Engineer: The target is a phage tail assembly protein from Spirochaetales, possibly just one domain of it: MKTFYLKHPVSLGERTITELTLQDPHVRHLMRTDAYGVNTIAADVALCSALSGESEALLANLHIEDWALIRVELQKIYAVFFGVKAEMENNADEQNPTKAAD

The starting design is an 85-residue minibinder: SKELEAAIAKVKAKLDALTPGSRKRLIPIGLQLFRDRKAMFQRKLSDLLASGSNSKAARKRIRYLKKMISDSQHHIDFLKEEAKQ

Predicted complex (target, then binder):
Amino acid sequence: MKTFYLKHPVSLGERTITELTLQDPHVRHLMRTDAYGVNTIAADVALCSALSGESEALLANLHIEDWALIRVELQKIYAVFFGVKAEMENNADEQNPTKAAD
Amino acid sequence: SKELEAAIAKVKAKLDALTPGSRKRLIPIGLQLFRDRKAMFQRKLSDLLASGSNSKAARKRIRYLKKMISDSQHHIDFLKEEAKQ
Repeated sequence: MKTFYLKHPVSLGERTITELTLQDPHVRHLMRTDAYGVNTIAADVALCSALSGESEALLANLHIEDWALIRVELQKIYAVFFGVKAEMENNADEQNPTKAAD
Repeated sequence: SKELEAAIAKVKAKLDALTPGSRKRLIPIGLQLFRDRKAMFQRKLSDLLASGSNSKAARKRIRYLKKMISDSQHHIDFLKEEAKQ
């Protein structure tokens, strides 16, 4: 579960949000993307909609600065599905978090 | 390589459990993930080799990076075959 505090509040009609919370992903969330083309922004917005409970139409109004941060989180979700650990920031020698243990 | 085969089998099981649409979408995403991972390890190996170090730690790290490149390539090859279905 991860909450984004939007730099640019987003609205559709009378609904305005200032934050967006993505739930823990399950297969049912991935299935929400079946209607969209491979590797499209529309498919990523559909996944974000499934995880947040916000409509795709509202999310299509997100400022690209906020969307960029959200996309990083979506990429982590895909990495978990494929068994790729997020330790890659340190190049995951996993000799350990050298910063912490050395 | 037994750990690698188990990891690939887990990915295969996850892909086989998806609807055809989700499977078709996720395979290209997985390909890109492992290609980026392979490229990252290749850059690190290149930098390490350019450093000229011949220490025991450097040799161990070279072996590790080569293994990670190879493992990433095996994942890529697996996903390319899955895409043919």

Where do they meet?

Analyst: The target's Y78, F81, F82 and V84 form a hydrophobic patch that meets side chains from all three binder helices. Nearby, the binder's first loop and the start of helix 2 reach the target's T33, D34 and V38. The structures are predicted, and every judgment of binding is computed from them rather than measured.

Engineer: Binder G30, in helix 2, only grazes the target's F82. Suppose G30D were present. Would predicted binding be poorer?

Analyst: Yes, far poorer. The variant has no reliable bound position. Glycine probably leaves room for the aromatic patch, whereas aspartate adds bulk and a charge that is costly to bury. The starting design remains the parent sequence.

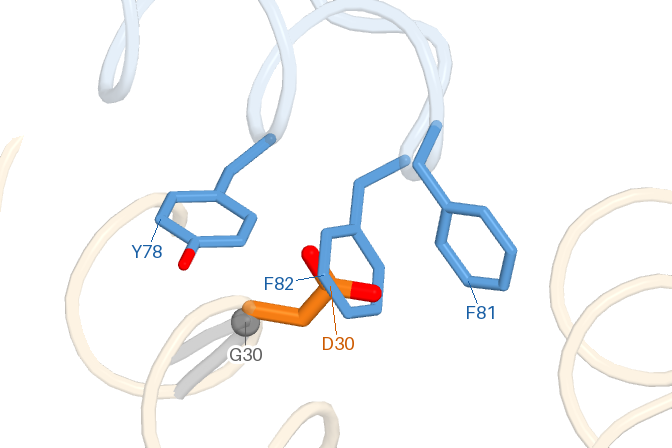
G30D laid onto the earlier pose near target Y78, F81 and F82, with the old side chain gray, the new one orange and target residues blue. Only one of the repeated predictions is pictured each time, with dashes for its possible hydrogen bonds; the text follows the consensus of the predictions, so the two can differ.

Engineer: L15, in binder helix 1, rests against the target's F81. Does L15M make the binder bind better?

Analyst: No, predicted binding stays about the same. Methionine also touches F81, so another greasy side chain of similar size seems to serve. The parent sequence keeps leucine.

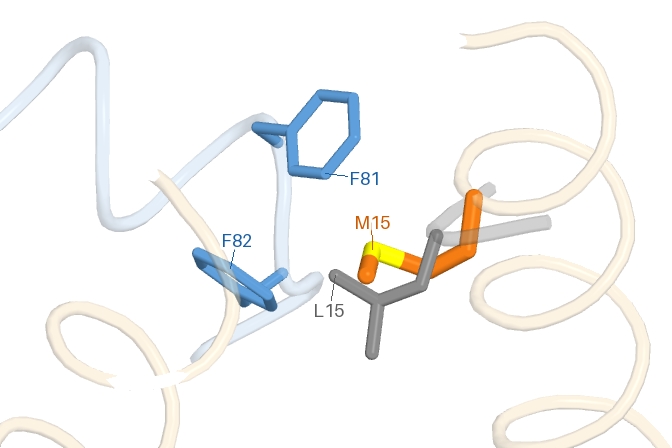
L15M beside target F81 and F82.

Engineer: Binder Y64, in helix 3, has no steady contact with the target. Does Y64R improve binding?

Analyst: No, it's predicted to be roughly neutral, and isn't kept. Arginine gains a hydrogen bond to the target's N90 and a salt bridge with its E94, but such bonds may do little more than replace those with water.

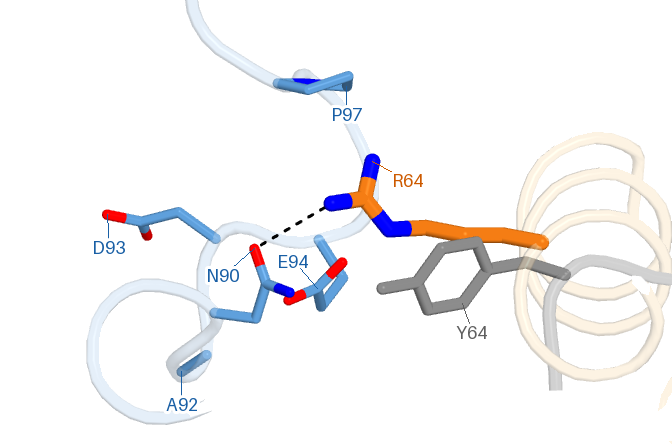
Y64R near target N90, D93 and E94.

Engineer: In the binder, helix 2's P28 touches the target's V38, while helix 3's L65 has no steady partner. Suppose P28S and L65R were both present. Would this be a poorer binder?

Analyst: No, a better one in the prediction, and it becomes the parent sequence. S28 still touches V38 and adds a hydrogen bond to the target's N39, while R65 finds no steady partner. Binder R25 gains a salt bridge with target D44, and binder L26 and L33 leave target Y78, gaining F82 and V84 respectively. Serine's new bond could help, but neither change appears alone, so the credit stays with the pair.

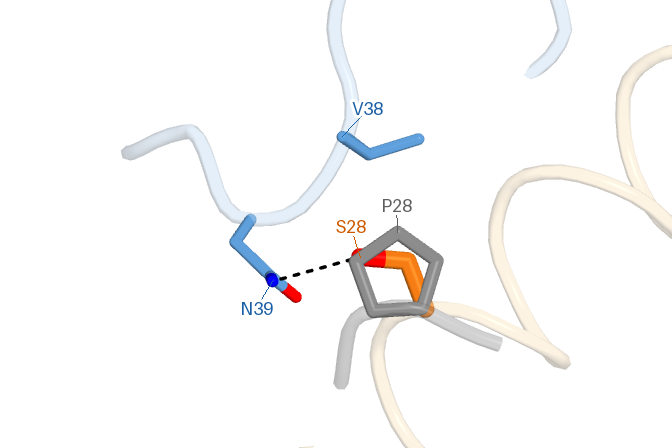
P28S beside target V38 and N39.

Engineer: Binder K60, in helix 3, just brushes the target's N96. Does K60R raise affinity?

Analyst: No, expected affinity hardly moves. Arginine keeps the positive charge and only skims the target's Q95 and P97, probably too lightly to matter. Lysine stays.

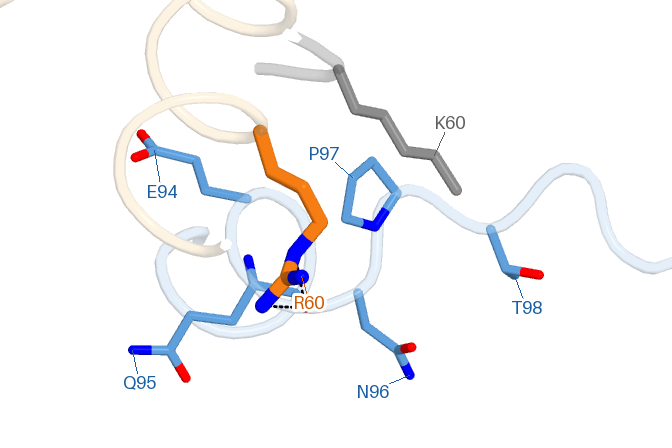
K60R near target Q95, N96 and P97.

Engineer: L26, in binder helix 2, sits against the target's F81 and F82. Does L26H improve binding?

Analyst: No, it makes predicted binding worse, so leucine stays. Histidine touches the target's L30, Y78 and F81 but loses F82. A polar ring likely suits this oily surface less well, and new salt bridges from binder K44 and R65 to target E94 don't make up for it.

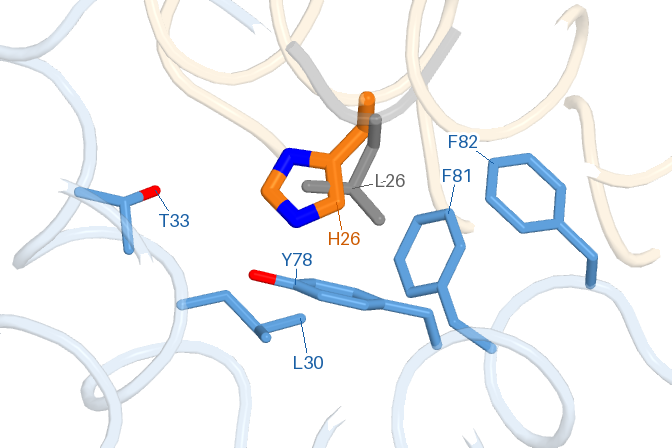
L26H among target L30, Y78, F81 and F82.

Engineer: Binder R37, in helix 2, touches the target's V84 and forms a salt bridge with its E87. Binder L79, in helix 3, touches target F82. Suppose R37L and L79D were present. Would binding weaken?

Analyst: Yes, it's predicted to weaken sharply, with no dependable arrangement of the complex. Leucine cannot form the salt bridge, and aspartate puts a charge where a hydrophobic side chain meets F82. Either or both could be responsible, and neither is kept.

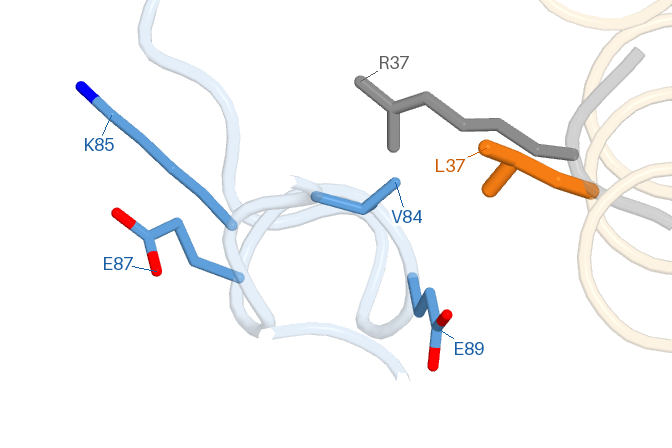
R37L near target V84 and E87.

Engineer: Binder S22, early in helix 2, hydrogen-bonds to the backbone of target L30, and to target D34 through both its side chain and backbone. Does S22A help?

Analyst: Yes, predicted binding goes up, and this becomes the parent sequence. Alanine gives up the hydroxyl's bonds but keeps the backbone bond to D34. Binder G21 adds its own backbone bond to D34, and binder L26 regains target Y78. Alanine favors helices and may seat this turn better, letting its backbone hold the aspartate.

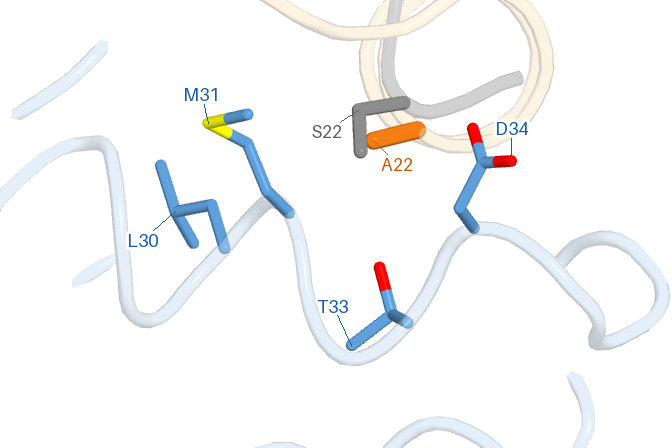
S22A beside target L30, M31, T33 and D34.

Engineer: Binder I29, in helix 2, lies against the target's Y78. Does I29H improve binding?

Analyst: No, it makes modelled binding far worse, and is dropped. Histidine still touches Y78 and adds a hydrogen bond to target N39, while binder S28 loses target V38. The contacts hardly explain so large a fall; the ring may fit this space less well than isoleucine.

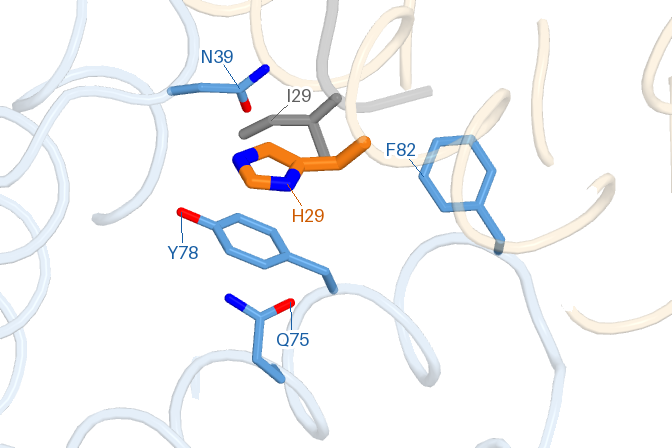
I29H near target N39, Y78 and F82.

Engineer: In the current parent sequence, binder Y64 touches the target's D93. Suppose Y64S were present. Would this be a poorer binder?

Analyst: No, about as good as before in the prediction. Serine has no steady target contact, and binder K24 picks up target V38. With arginine also neutral, position 64 seems to contribute little. Tyrosine stays.

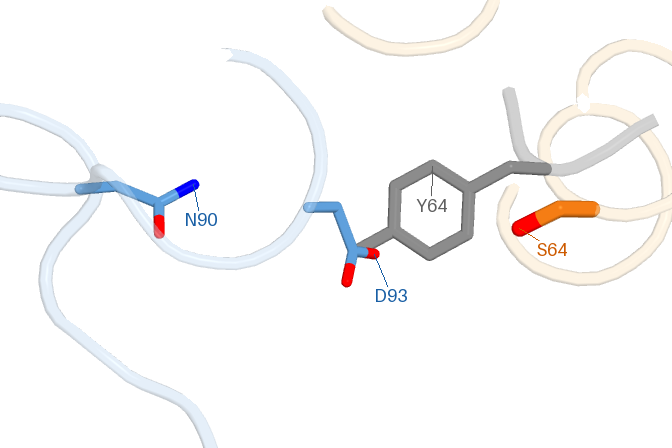
Y64S near target N90 and D93.

Engineer: Back at binder I29, against the target's Y78, does I29M strengthen binding?

Analyst: No, it's predicted to bind far worse. Methionine keeps Y78 and binder L33 gains target F82, but binder G21 loses its backbone bond to target D34. Since polar histidine and greasy methionine both fare badly, isoleucine's compact, branched shape is probably what counts. It stays.

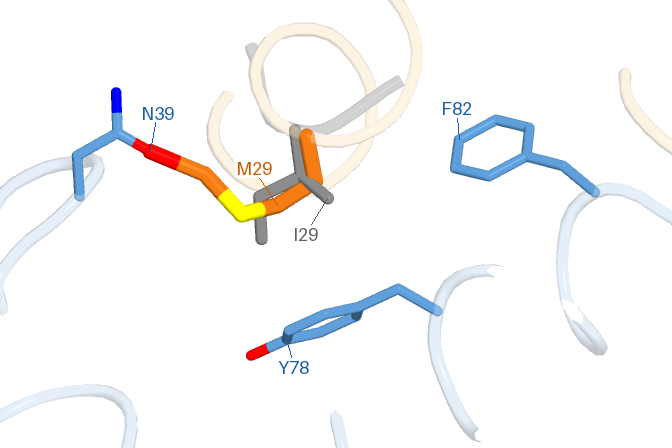
I29M beside target N39, Y78 and F82.

Engineer: Binder R61, in helix 3, hydrogen-bonds to the backbone of target E94 and touches target P97. Does R61A improve binding?

Analyst: No, the predicted effect is roughly neutral. Alanine has no steady target contact, and binder Y64 loses target D93, which suggests these contacts add little. The change isn't carried forward.

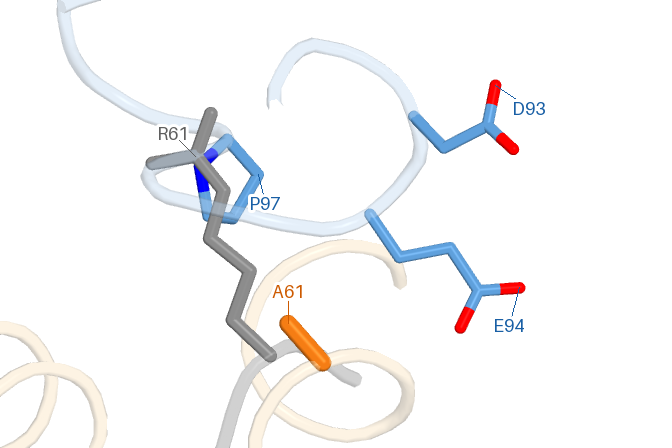
R61A near target D93, E94 and P97.

Engineer: L18, in the binder's first loop, touches the target's L30 and F81, and binder L79 touches its F82. Suppose L18N and L79R were present. Would binding be poorer?

Analyst: Yes, far poorer by prediction, with no trustworthy placement on the target. Both changes put polar groups against hydrophobic residues, a plausible cause. Both variants that charge position 79 fare badly, but each has a second change, so neither isolates it. The leucines stay.

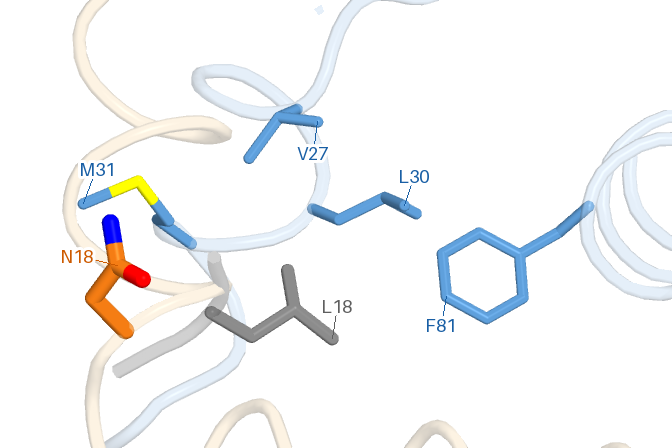
L18N laid onto the earlier pose near target V27, L30, M31 and F81.

Engineer: Binder G21, at the start of helix 2, bonds through its backbone to the target's D34. Does G21N make it bind better?

Analyst: No, it's expected to bind worse, so glycine stays. Asparagine touches D34 and hydrogen-bonds to that residue's backbone, but binder L26 loses target Y78 and binder S28 loses target V38. The added side chain may nudge the helix out of position.

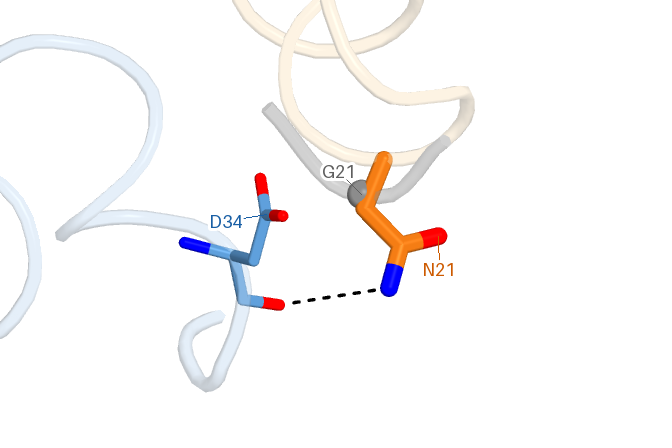
G21N beside target D34.

Engineer: Returning to binder R61, with its bond to target E94's backbone and its contact with P97, does R61V improve binding?

Analyst: No, it's roughly neutral in the prediction, and isn't adopted. Valine keeps P97 and loses the hydrogen bond. As with alanine, arginine's length and charge appear dispensable.

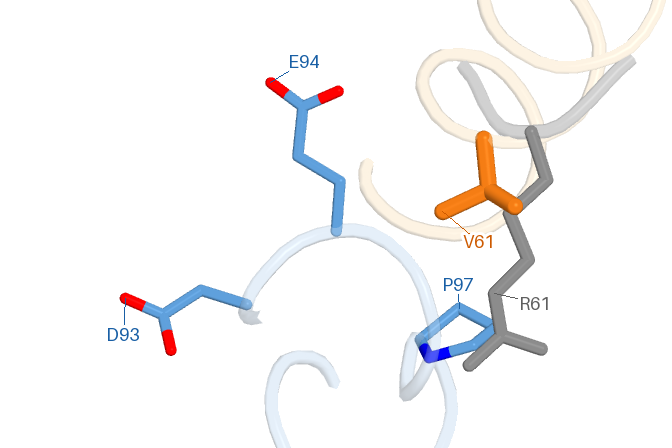
R61V near target D93, E94 and P97.

Engineer: Binder R25, in helix 2, touches the target's V38 and A43, forms a salt bridge with its D44 and hydrogen-bonds to its Y78. Suppose R25H were present. Would this be a poorer binder?

Analyst: No, it's predicted to be better, and the change is kept. Histidine retains V38, A43 and the Y78 bond, adding contact with target T33 and a hydrogen bond to target N39's backbone. The salt bridge goes, as does binder L18's contact with target L30. A compact ring that both fills space and hydrogen-bonds may suit this partly polar spot better than a long, flexible arginine.

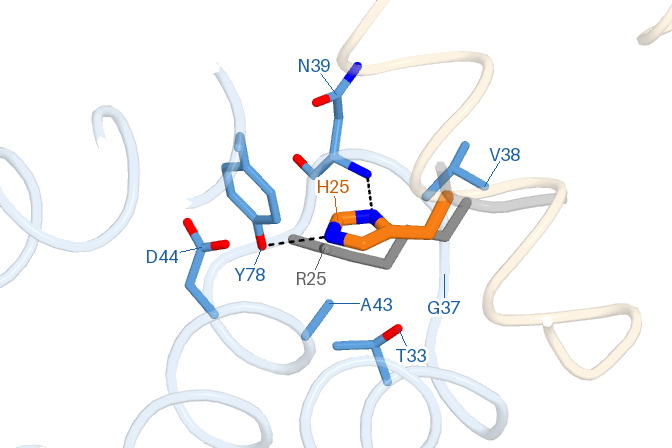
R25H among target T33, V38, N39, A43, D44 and Y78.

Engineer: Which design comes out best overall?

Analyst: The one carrying S22A, R25H, P28S and L65R. Its interface is confidently modelled, and it's predicted to bind far better than the start: SKELEAAIAKVKAKLDALTPGARKHLISIGLQLFRDRKAMFQRKLSDLLASGSNSKAARKRIRYRKKMISDSQHHIDFLKEEAKQ

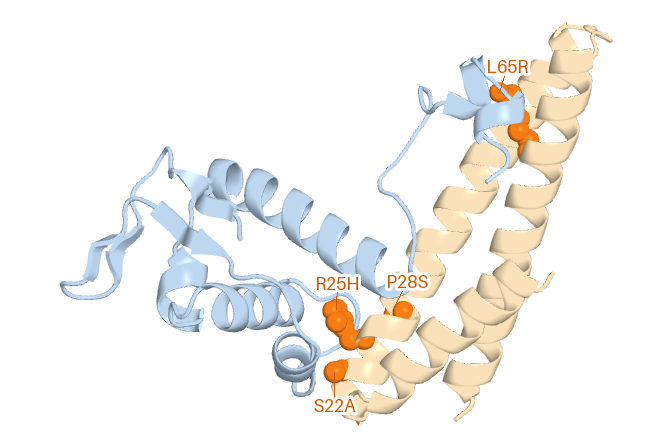
The final complex, with the target pale blue, the binder pale orange and side chains that differ from the start as orange spheres.

Engineer: So what does this target want from a binder?

Analyst: The predictions favor hydrophobic cover for the target's Y78, F81, F82 and V84, supplied by binder V11, L15, L18, L26, I29, L33, F34 and L79. Position 15 accepts methionine, but 29 prefers isoleucine, and glycine at 30 seems to leave needed room.

Beside that patch, they favor small residues, binder G21 and A22, whose backbone bonds to target D34. Binder H25 and S28 offer compact polar side chains to target V38 and N39, though serine's benefit appears only together with L65R.

They disfavor polar or charged groups against the aromatic patch and added bulk at binder position 21. Binder positions 60, 61 and 64 tolerate the changes tried without gaining, and an extra hydrogen bond or salt bridge is no guarantee of stronger predicted binding.